Client: The target is a class F sortase from Cellulosimicrobium: MPVRPARDVPSPPPPAPARVVVGDLGIDLPVEPAGVDPEGRMALPGSGDVAAWYRFGPAPASPTGTTLVAAHVDDPDGVGPFGRLREITTGASVDVVDATGTSYTYTVTDIRSIAKPDVPLDALFDRDGERRLVLVTCGGRWDAERRSYSDNVVVTAVPAR

My starting minibinder is: SVRELLSNFEFSDAQLKVIERKAAKDPKFRKFLEKLEHRSELNAEEAWDYIAENFPLVEILLQ

Where does it sit?

Consultant: Its second and fourth helices meet the target's Val36–Gly40 loop, and the fourth also lies against target Arg55, Phe56 and Arg127. The binder's tail pairs backbones with target Gly40 and Met42, then reaches a hydrophobic patch including target Leu44, Phe125 and Val136. All structures and binding effects here are computed, with nothing made or measured.

Client: I'll name edits by binder position. Compare each variant with the parent, the best design so far, and keep only edits that beat it. What about Ala14 to Arg with Asp49 to Leu?

Consultant: The predicted effect is strongly negative, with no reliable placement on the target. In the parent, Ala14 touches target Glu39, while Asp49 forms a salt bridge with target Arg55. Leucine cannot supply that charge, a plausible cause.

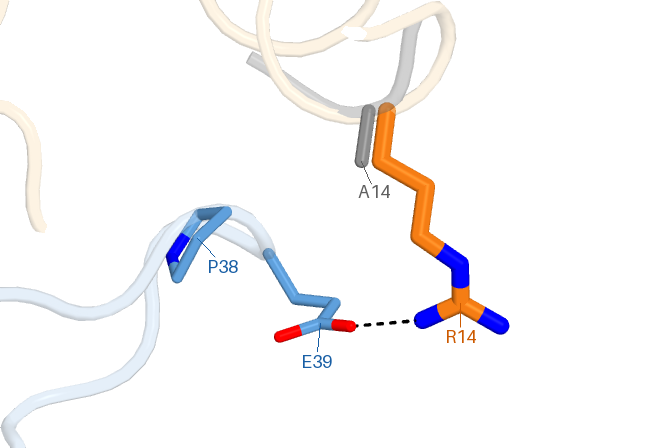
Ala14 to Arg near target Pro38 and Glu39, with the old side chain gray, the new one orange and target residues blue. Dashes in these pictures mark polar contacts in a single prediction; the text counts only contacts that most of the models share.

Client: Leu62 to Ile and Gln63 to Asn?

Consultant: Predicted binding is essentially unchanged. In the tail, Ile62 keeps leucine's hydrophobic contacts, including target Leu44 and Val136, and adds backbone hydrogen bonds to target Lys116 and Asn152. The shorter Asn63 loses the hydrogen bond to target Arg41, so gains and losses may cancel.

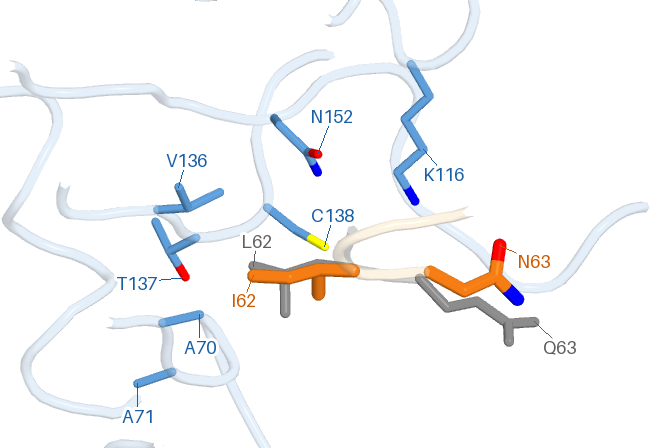
Leu62 to Ile and Gln63 to Asn, with target Lys116, Val136 and Asn152.

Client: Glu53 to Pro and Leu57 to Val?

Consultant: These are expected to hurt badly, leaving no dependable pose. Glu53 normally rests on target Phe56 and hydrogen-bonds through its backbone to target Arg127; Leu57 touches target Val36. Proline may distort the end of the fourth helix.

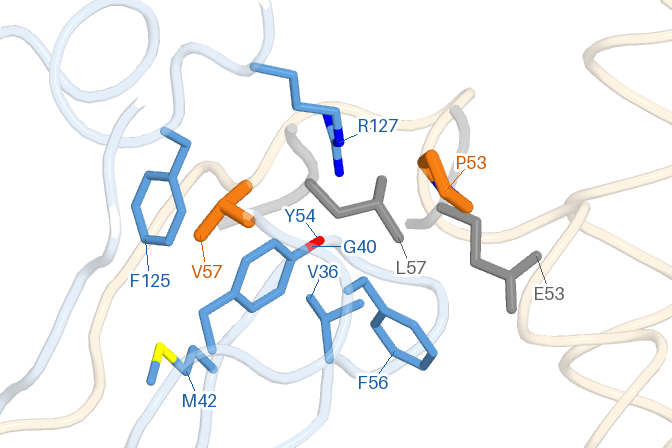
Glu53 to Pro and Leu57 to Val, with target Val36, Phe56 and Arg127.

Client: Ala52 to Val with Glu59 to Lys?

Consultant: That falls far behind in the prediction, and its placement is uncertain. Ala52 sits against target Phe56, where a branched side chain might crowd. Glu59 pairs with target Gly40 through its backbone, which doesn't explain what reversing its charge would do.

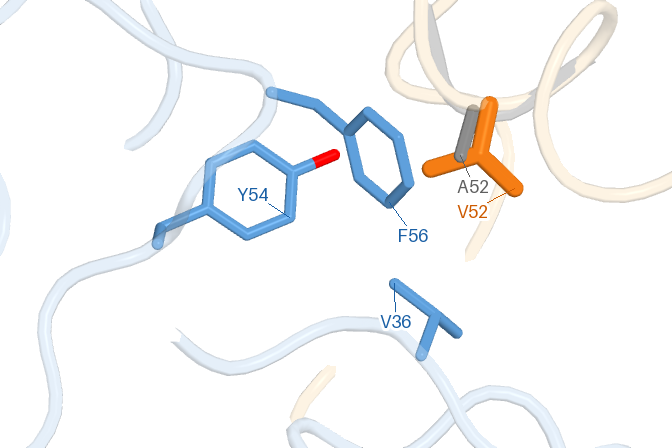
Ala52 to Val near target Val36, Tyr54 and Phe56.

Client: Gln15 to Leu, Phe55 to Met and Leu57 to Ala?

Consultant: Together they are predicted to impair binding severely, and no convincing complex emerges. The parent's Gln15 holds target Pro38 by packing and a backbone hydrogen bond, Phe55 grazes target Arg127, and Leu57 meets target Val36. The blame can't be divided.

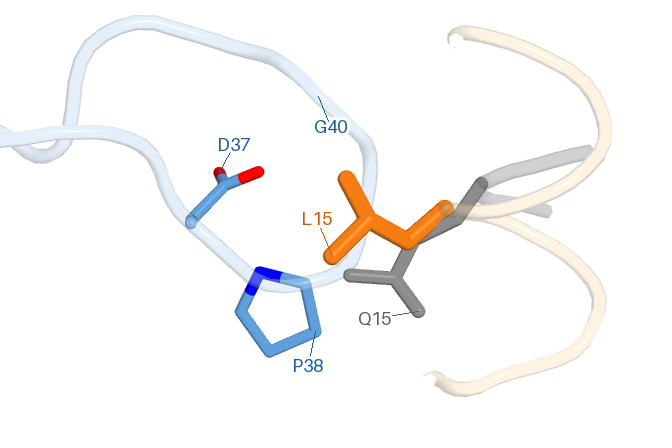
Gln15 to Leu beside target Asp37, Pro38 and Gly40.

Client: Ala14 to Thr, Leu57 to Phe and Ile60 to Tyr?

Consultant: The modelled interaction stays about level. The new residues keep their predecessors' contacts with target Glu39, Val36 and Arg41, respectively. Tyr60 also preserves the backbone pairing with target Gly40 and Met42, which may be why its larger side chain is tolerated.

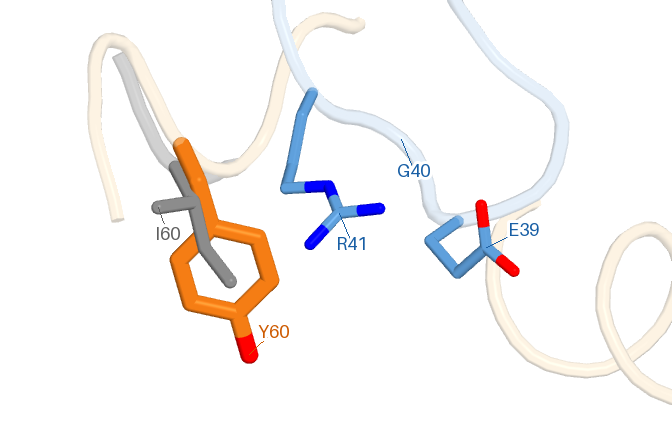
Ile60 to Tyr beside target Glu39, Gly40 and Arg41.

Client: Ala14 to Gly and Glu59 to Ile?

Consultant: The modelled interaction gets weaker. Gly14 loses the packing on target Glu39 and may loosen the second helix. Ile59 keeps its backbone bond to target Gly40 and packs there too, but binder Ile60 loses its bond to target Met42.

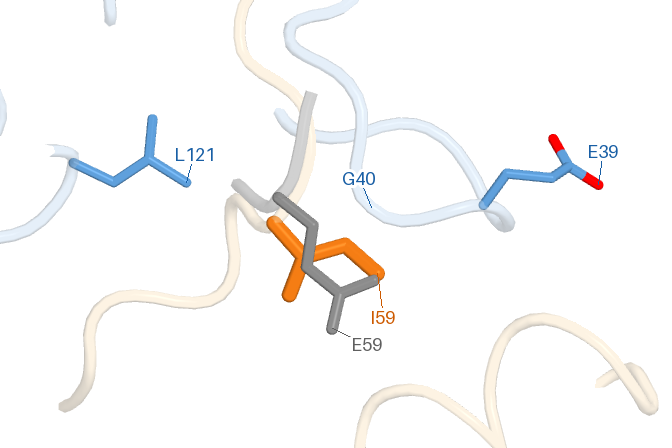
Glu59 to Ile near target Glu39, Gly40 and Leu121.

Client: Ile51 to Met and Leu61 to Ile?

Consultant: This comes out ahead in the prediction and becomes the parent. Position 51, in the fourth helix, has no lasting target contact either way. Ile61 keeps leucine's contacts with target Phe125 and Val136 and adds target Leu68 and Leu121. Its branching probably fits that hydrophobic patch better, though Met51 could contribute indirectly.

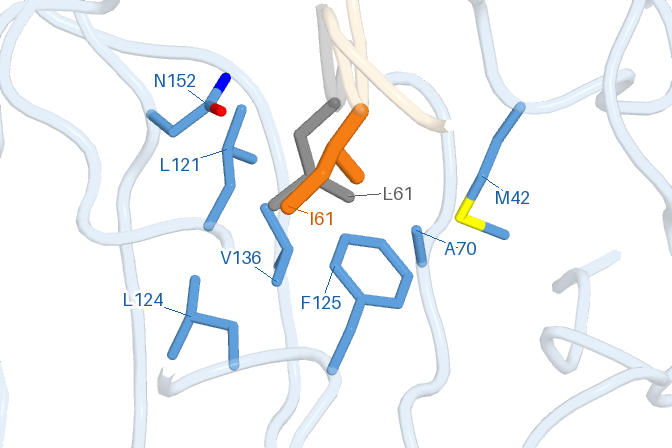
Leu61 to Ile among target Leu121, Phe125 and Val136.

Client: Pro56 to Lys with Leu62 to Asn?

Consultant: The pair is predicted to improve binding, so both edits carry forward. Pro56, just past the fourth helix, only skims target Asp122 and Phe125; lysine packs against both. Asn62 gives up much of leucine's hydrophobic contact but hydrogen-bonds to the backbone of target Ala71. Either edit could account for the gain.

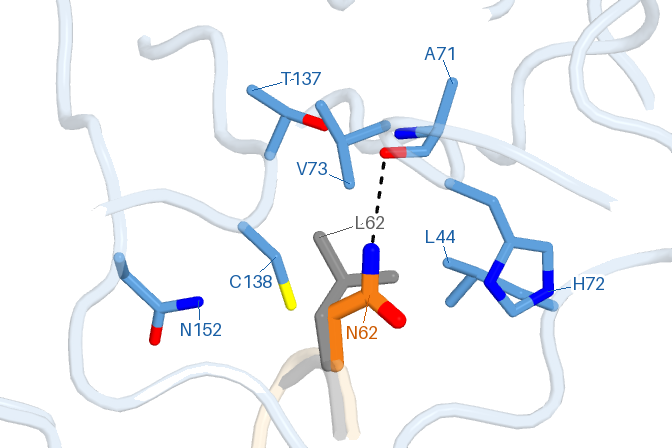
Leu62 to Asn near target Leu44, Ala71 and Cys138.

Client: Ala14 to Met and Leu57 to Arg?

Consultant: The modelled interaction gets much weaker. Met14 still touches target Glu39. Leu57 lies loosely by target Val36 in this parent, whereas Arg57 reaches target Leu121 and Phe125 and forms a salt bridge with target Asp122. Meanwhile binder Gln15 loses its bond to target Pro38, and Ala52 leaves target Phe56, perhaps outweighing the new bridge.

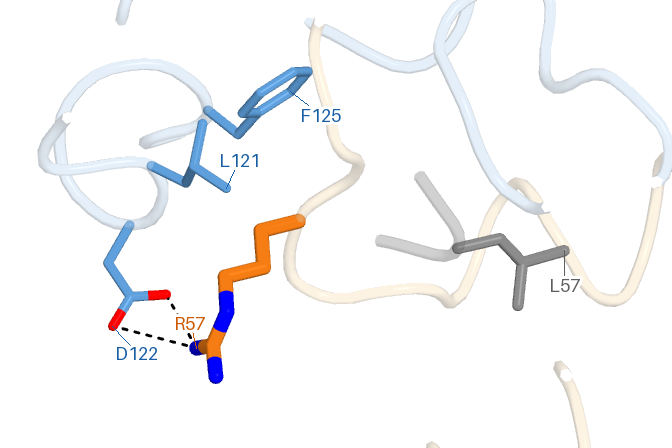
Leu57 to Arg by target Leu121, Asp122 and Phe125, with the old binder laid onto the new pose.

Client: Gln15 to Ile and Lys56 to Tyr?

Consultant: Here the predicted effect is negative. Tyr56 adds hydrogen bonds to target Asp122 and packing on target Leu121. However, Ile15 lacks the backbone bond to target Pro38, and binder Ala14 and Trp48 lose contacts with the same loop, which may be the greater cost.

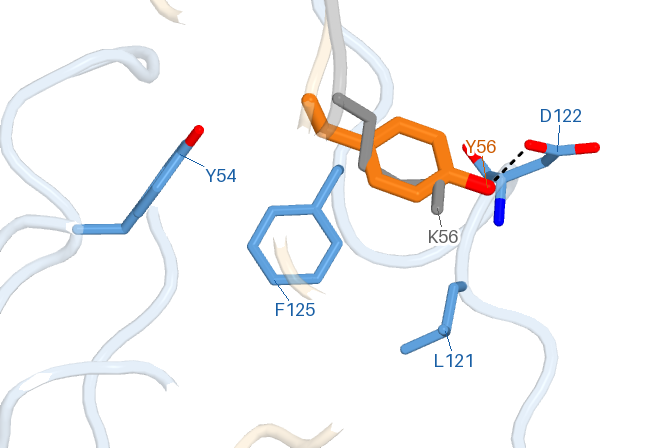
Lys56 to Tyr near target Leu121, Asp122 and Phe125.

Client: Ala52 to Arg and Glu53 to Ala?

Consultant: They are expected to hurt considerably, and the binder shifts. Both positions lose their packing on target Phe56 and their backbone bonds to target Arg127. Arg52 meets target Phe125 instead, perhaps being too large for alanine's place.

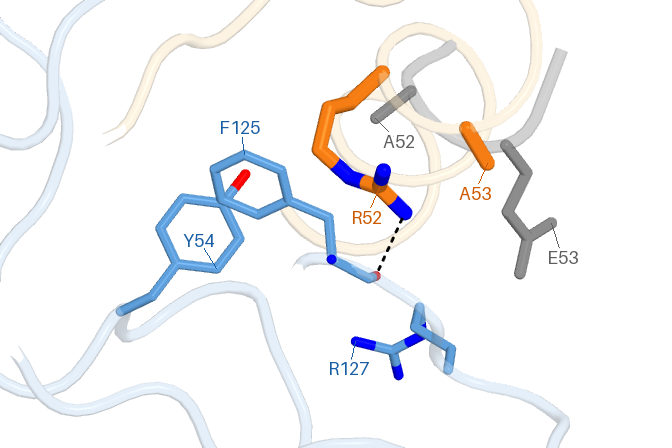
Ala52 to Arg and Glu53 to Ala, with target Tyr54, Phe125 and Arg127 and the old binder laid onto the new pose.

Client: Asn54 to Trp and Leu57 to Glu?

Consultant: This variant lands far behind in the prediction, without a trustworthy pose. Asn54 only brushes target Arg127, and Leu57 target Val36 and Gly40. Such light contacts don't explain the drop.

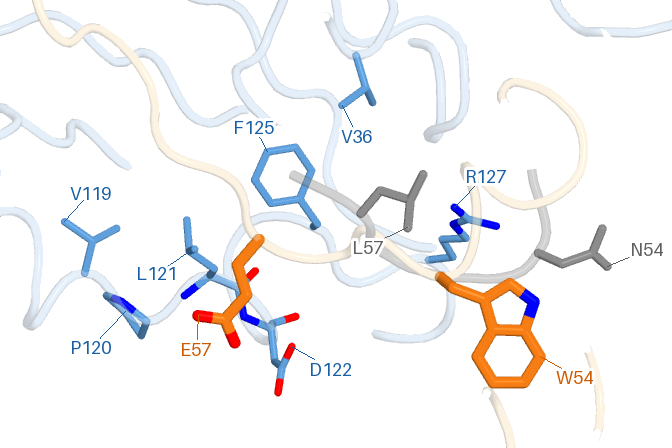
Asn54 to Trp and Leu57 to Glu near target Val36, Asp122 and Arg127, with the variant laid onto the parent's pose.

Client: Lys56 to Met, Leu57 to Val and Ile61 to Ser?

Consultant: These are predicted to impair binding sharply, with a shifted pose. Met56 leaves target Asp122 and Phe125, while Val57 moves onto target Tyr54 and Phe125. Small, polar Ser61 loses isoleucine's hydrophobic packing, a likely contributor.

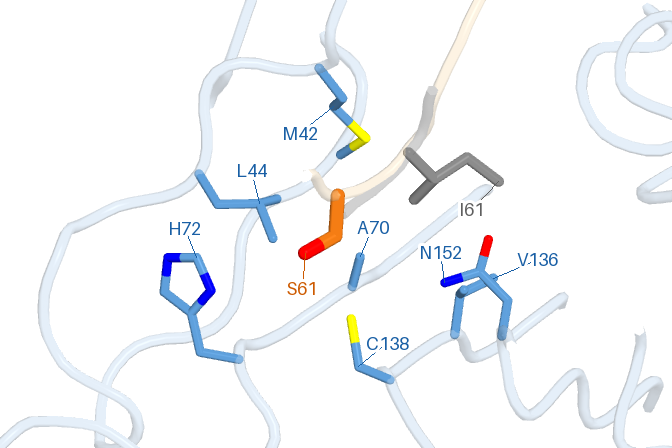
Ile61 to Ser near target Leu44, His72 and Cys138.

Client: Ser12 to Thr and Asp49 to Ala?

Consultant: The predicted effect is heavily negative, and the binder finds no reliable position. Ser12 scarcely reaches target Pro38, so removing the charge that pairs with target Arg55 seems the likelier cause.

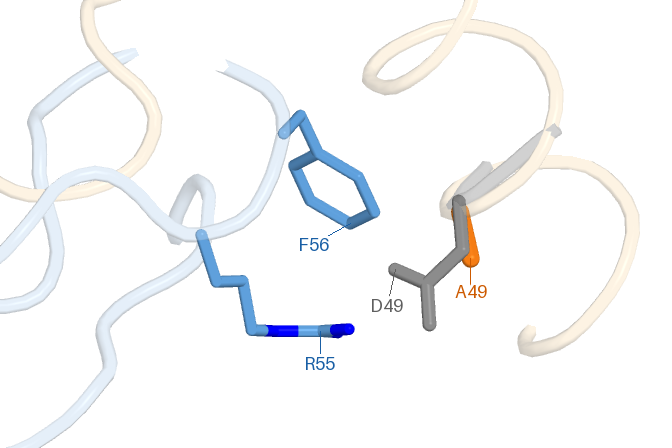
Asp49 to Ala by target Arg55 and Phe56, with the variant laid onto the parent's pose.

Client: And Asp49 to Ala with Phe55 to Ala?

Consultant: The modelled interaction gets far weaker. Ala49 still touches target Phe56 but loses the salt bridge, and Ala55 loses its faint contact with target Arg127. The binder shifts, with its Glu45 taking up target Arg55 and its second helix losing contacts with the target's Pro38 loop.

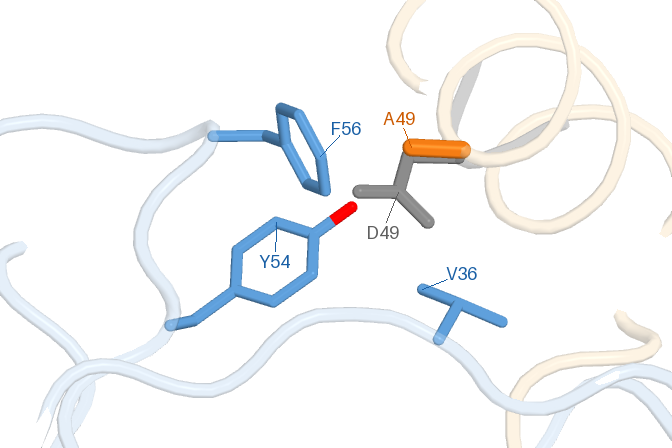
Asp49 to Ala near target Val36, Tyr54 and Phe56, with the old binder laid onto the new pose.

Client: Asp49 to Glu, Lys56 to Ile and Asn62 to Leu?

Consultant: The prediction is about even. Glu49 retains the bridge to target Arg55, supporting the idea that charge matters there. Ile56 keeps target Phe125 but loses Asp122, and Leu62 trades the hydrogen bond to target Ala71 for broader hydrophobic packing.

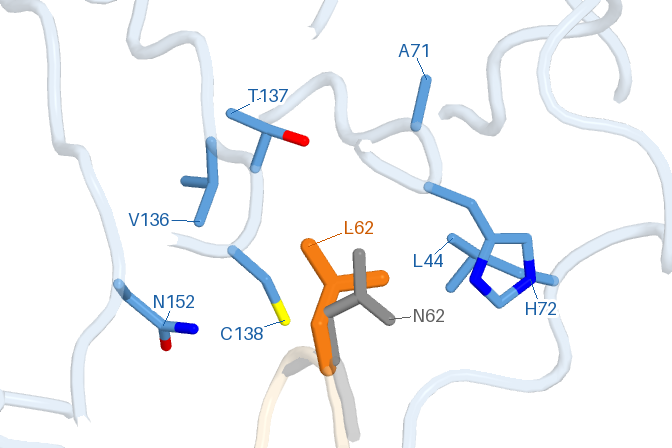
Asn62 to Leu among target Leu44, Ala71, His72 and Val136.

Client: Ser12 to Glu, Lys56 to Gln and Gln63 to Asn?

Consultant: They are expected to help, and this becomes the parent. Glu12 packs on target Pro38, which serine hardly reaches. Gln56 keeps target Phe125 and turns packing on target Asp122 into a hydrogen bond. Asn63 loses backbone bonds to target Lys116 and Tyr149, while binder Ile61 gains one to target Asn152. No edit can be credited alone.

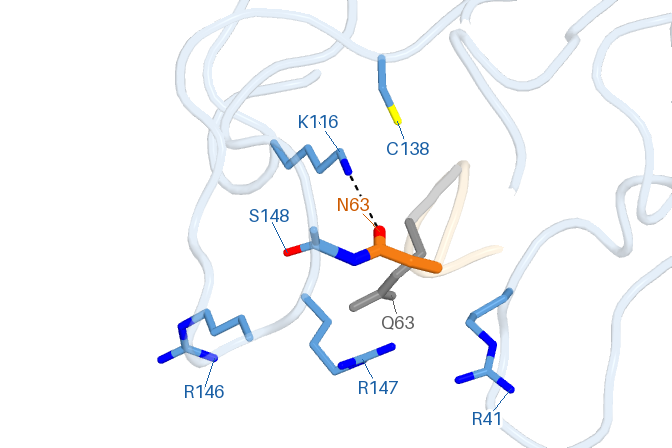
Gln63 to Asn near target Arg41, Lys116 and Cys138.

Client: Which design is best overall?

Consultant: That last one, which comes out far ahead of the start in the prediction, with a confidently modelled interface. It carries Glu12, Met51, Gln56, Ile61, Asn62 and Asn63.

Its sequence is: SVRELLSNFEFEDAQLKVIERKAAKDPKFRKFLEKLEHRSELNAEEAWDYMAENFQLVEIINN

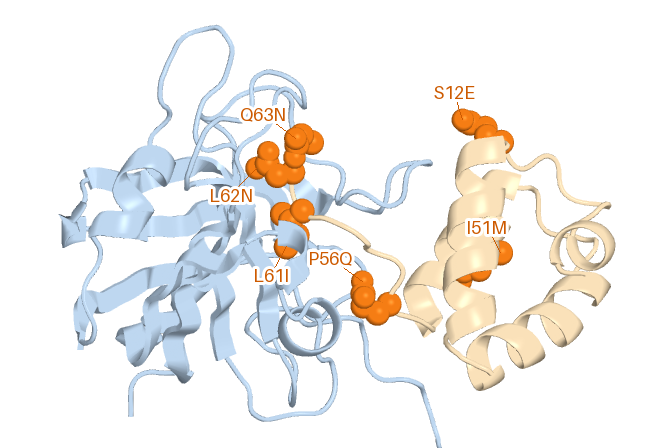
The final complex, with the target pale blue, the binder pale orange and side chains that differ from the start as orange spheres.

Client: So what does this target want?

Consultant: Every variant combines edits, so these preferences are inferred. The predictions favor keeping binder Ala14, Gln15, Val18 and Trp48 against the target's Val36–Gly40 loop, with Glu12 reaching target Pro38. On the fourth helix, they favor an acidic residue at 49 for target Arg55, and small Ala52 with Glu53 against target Phe56, their backbones bonded to target Arg127.

In the tail, they favor glutamine or lysine at 56 beside target Asp122 and Phe125, leucine or phenylalanine at 57, and Val58 against target Tyr54 and Phe125. Binder positions 59 and 60 should keep their backbone pairing with target Gly40 and Met42, and isoleucine suits the hydrophobic patch at 61. Position 62 accepts hydrophobic or polar side chains.

The predictions argue against losing the charge at 49, bulk at 52, proline at 53, small or charged residues at 57 and serine at 61. They also discourage gaining a new contact at the cost of the hold on the target's Pro38 loop.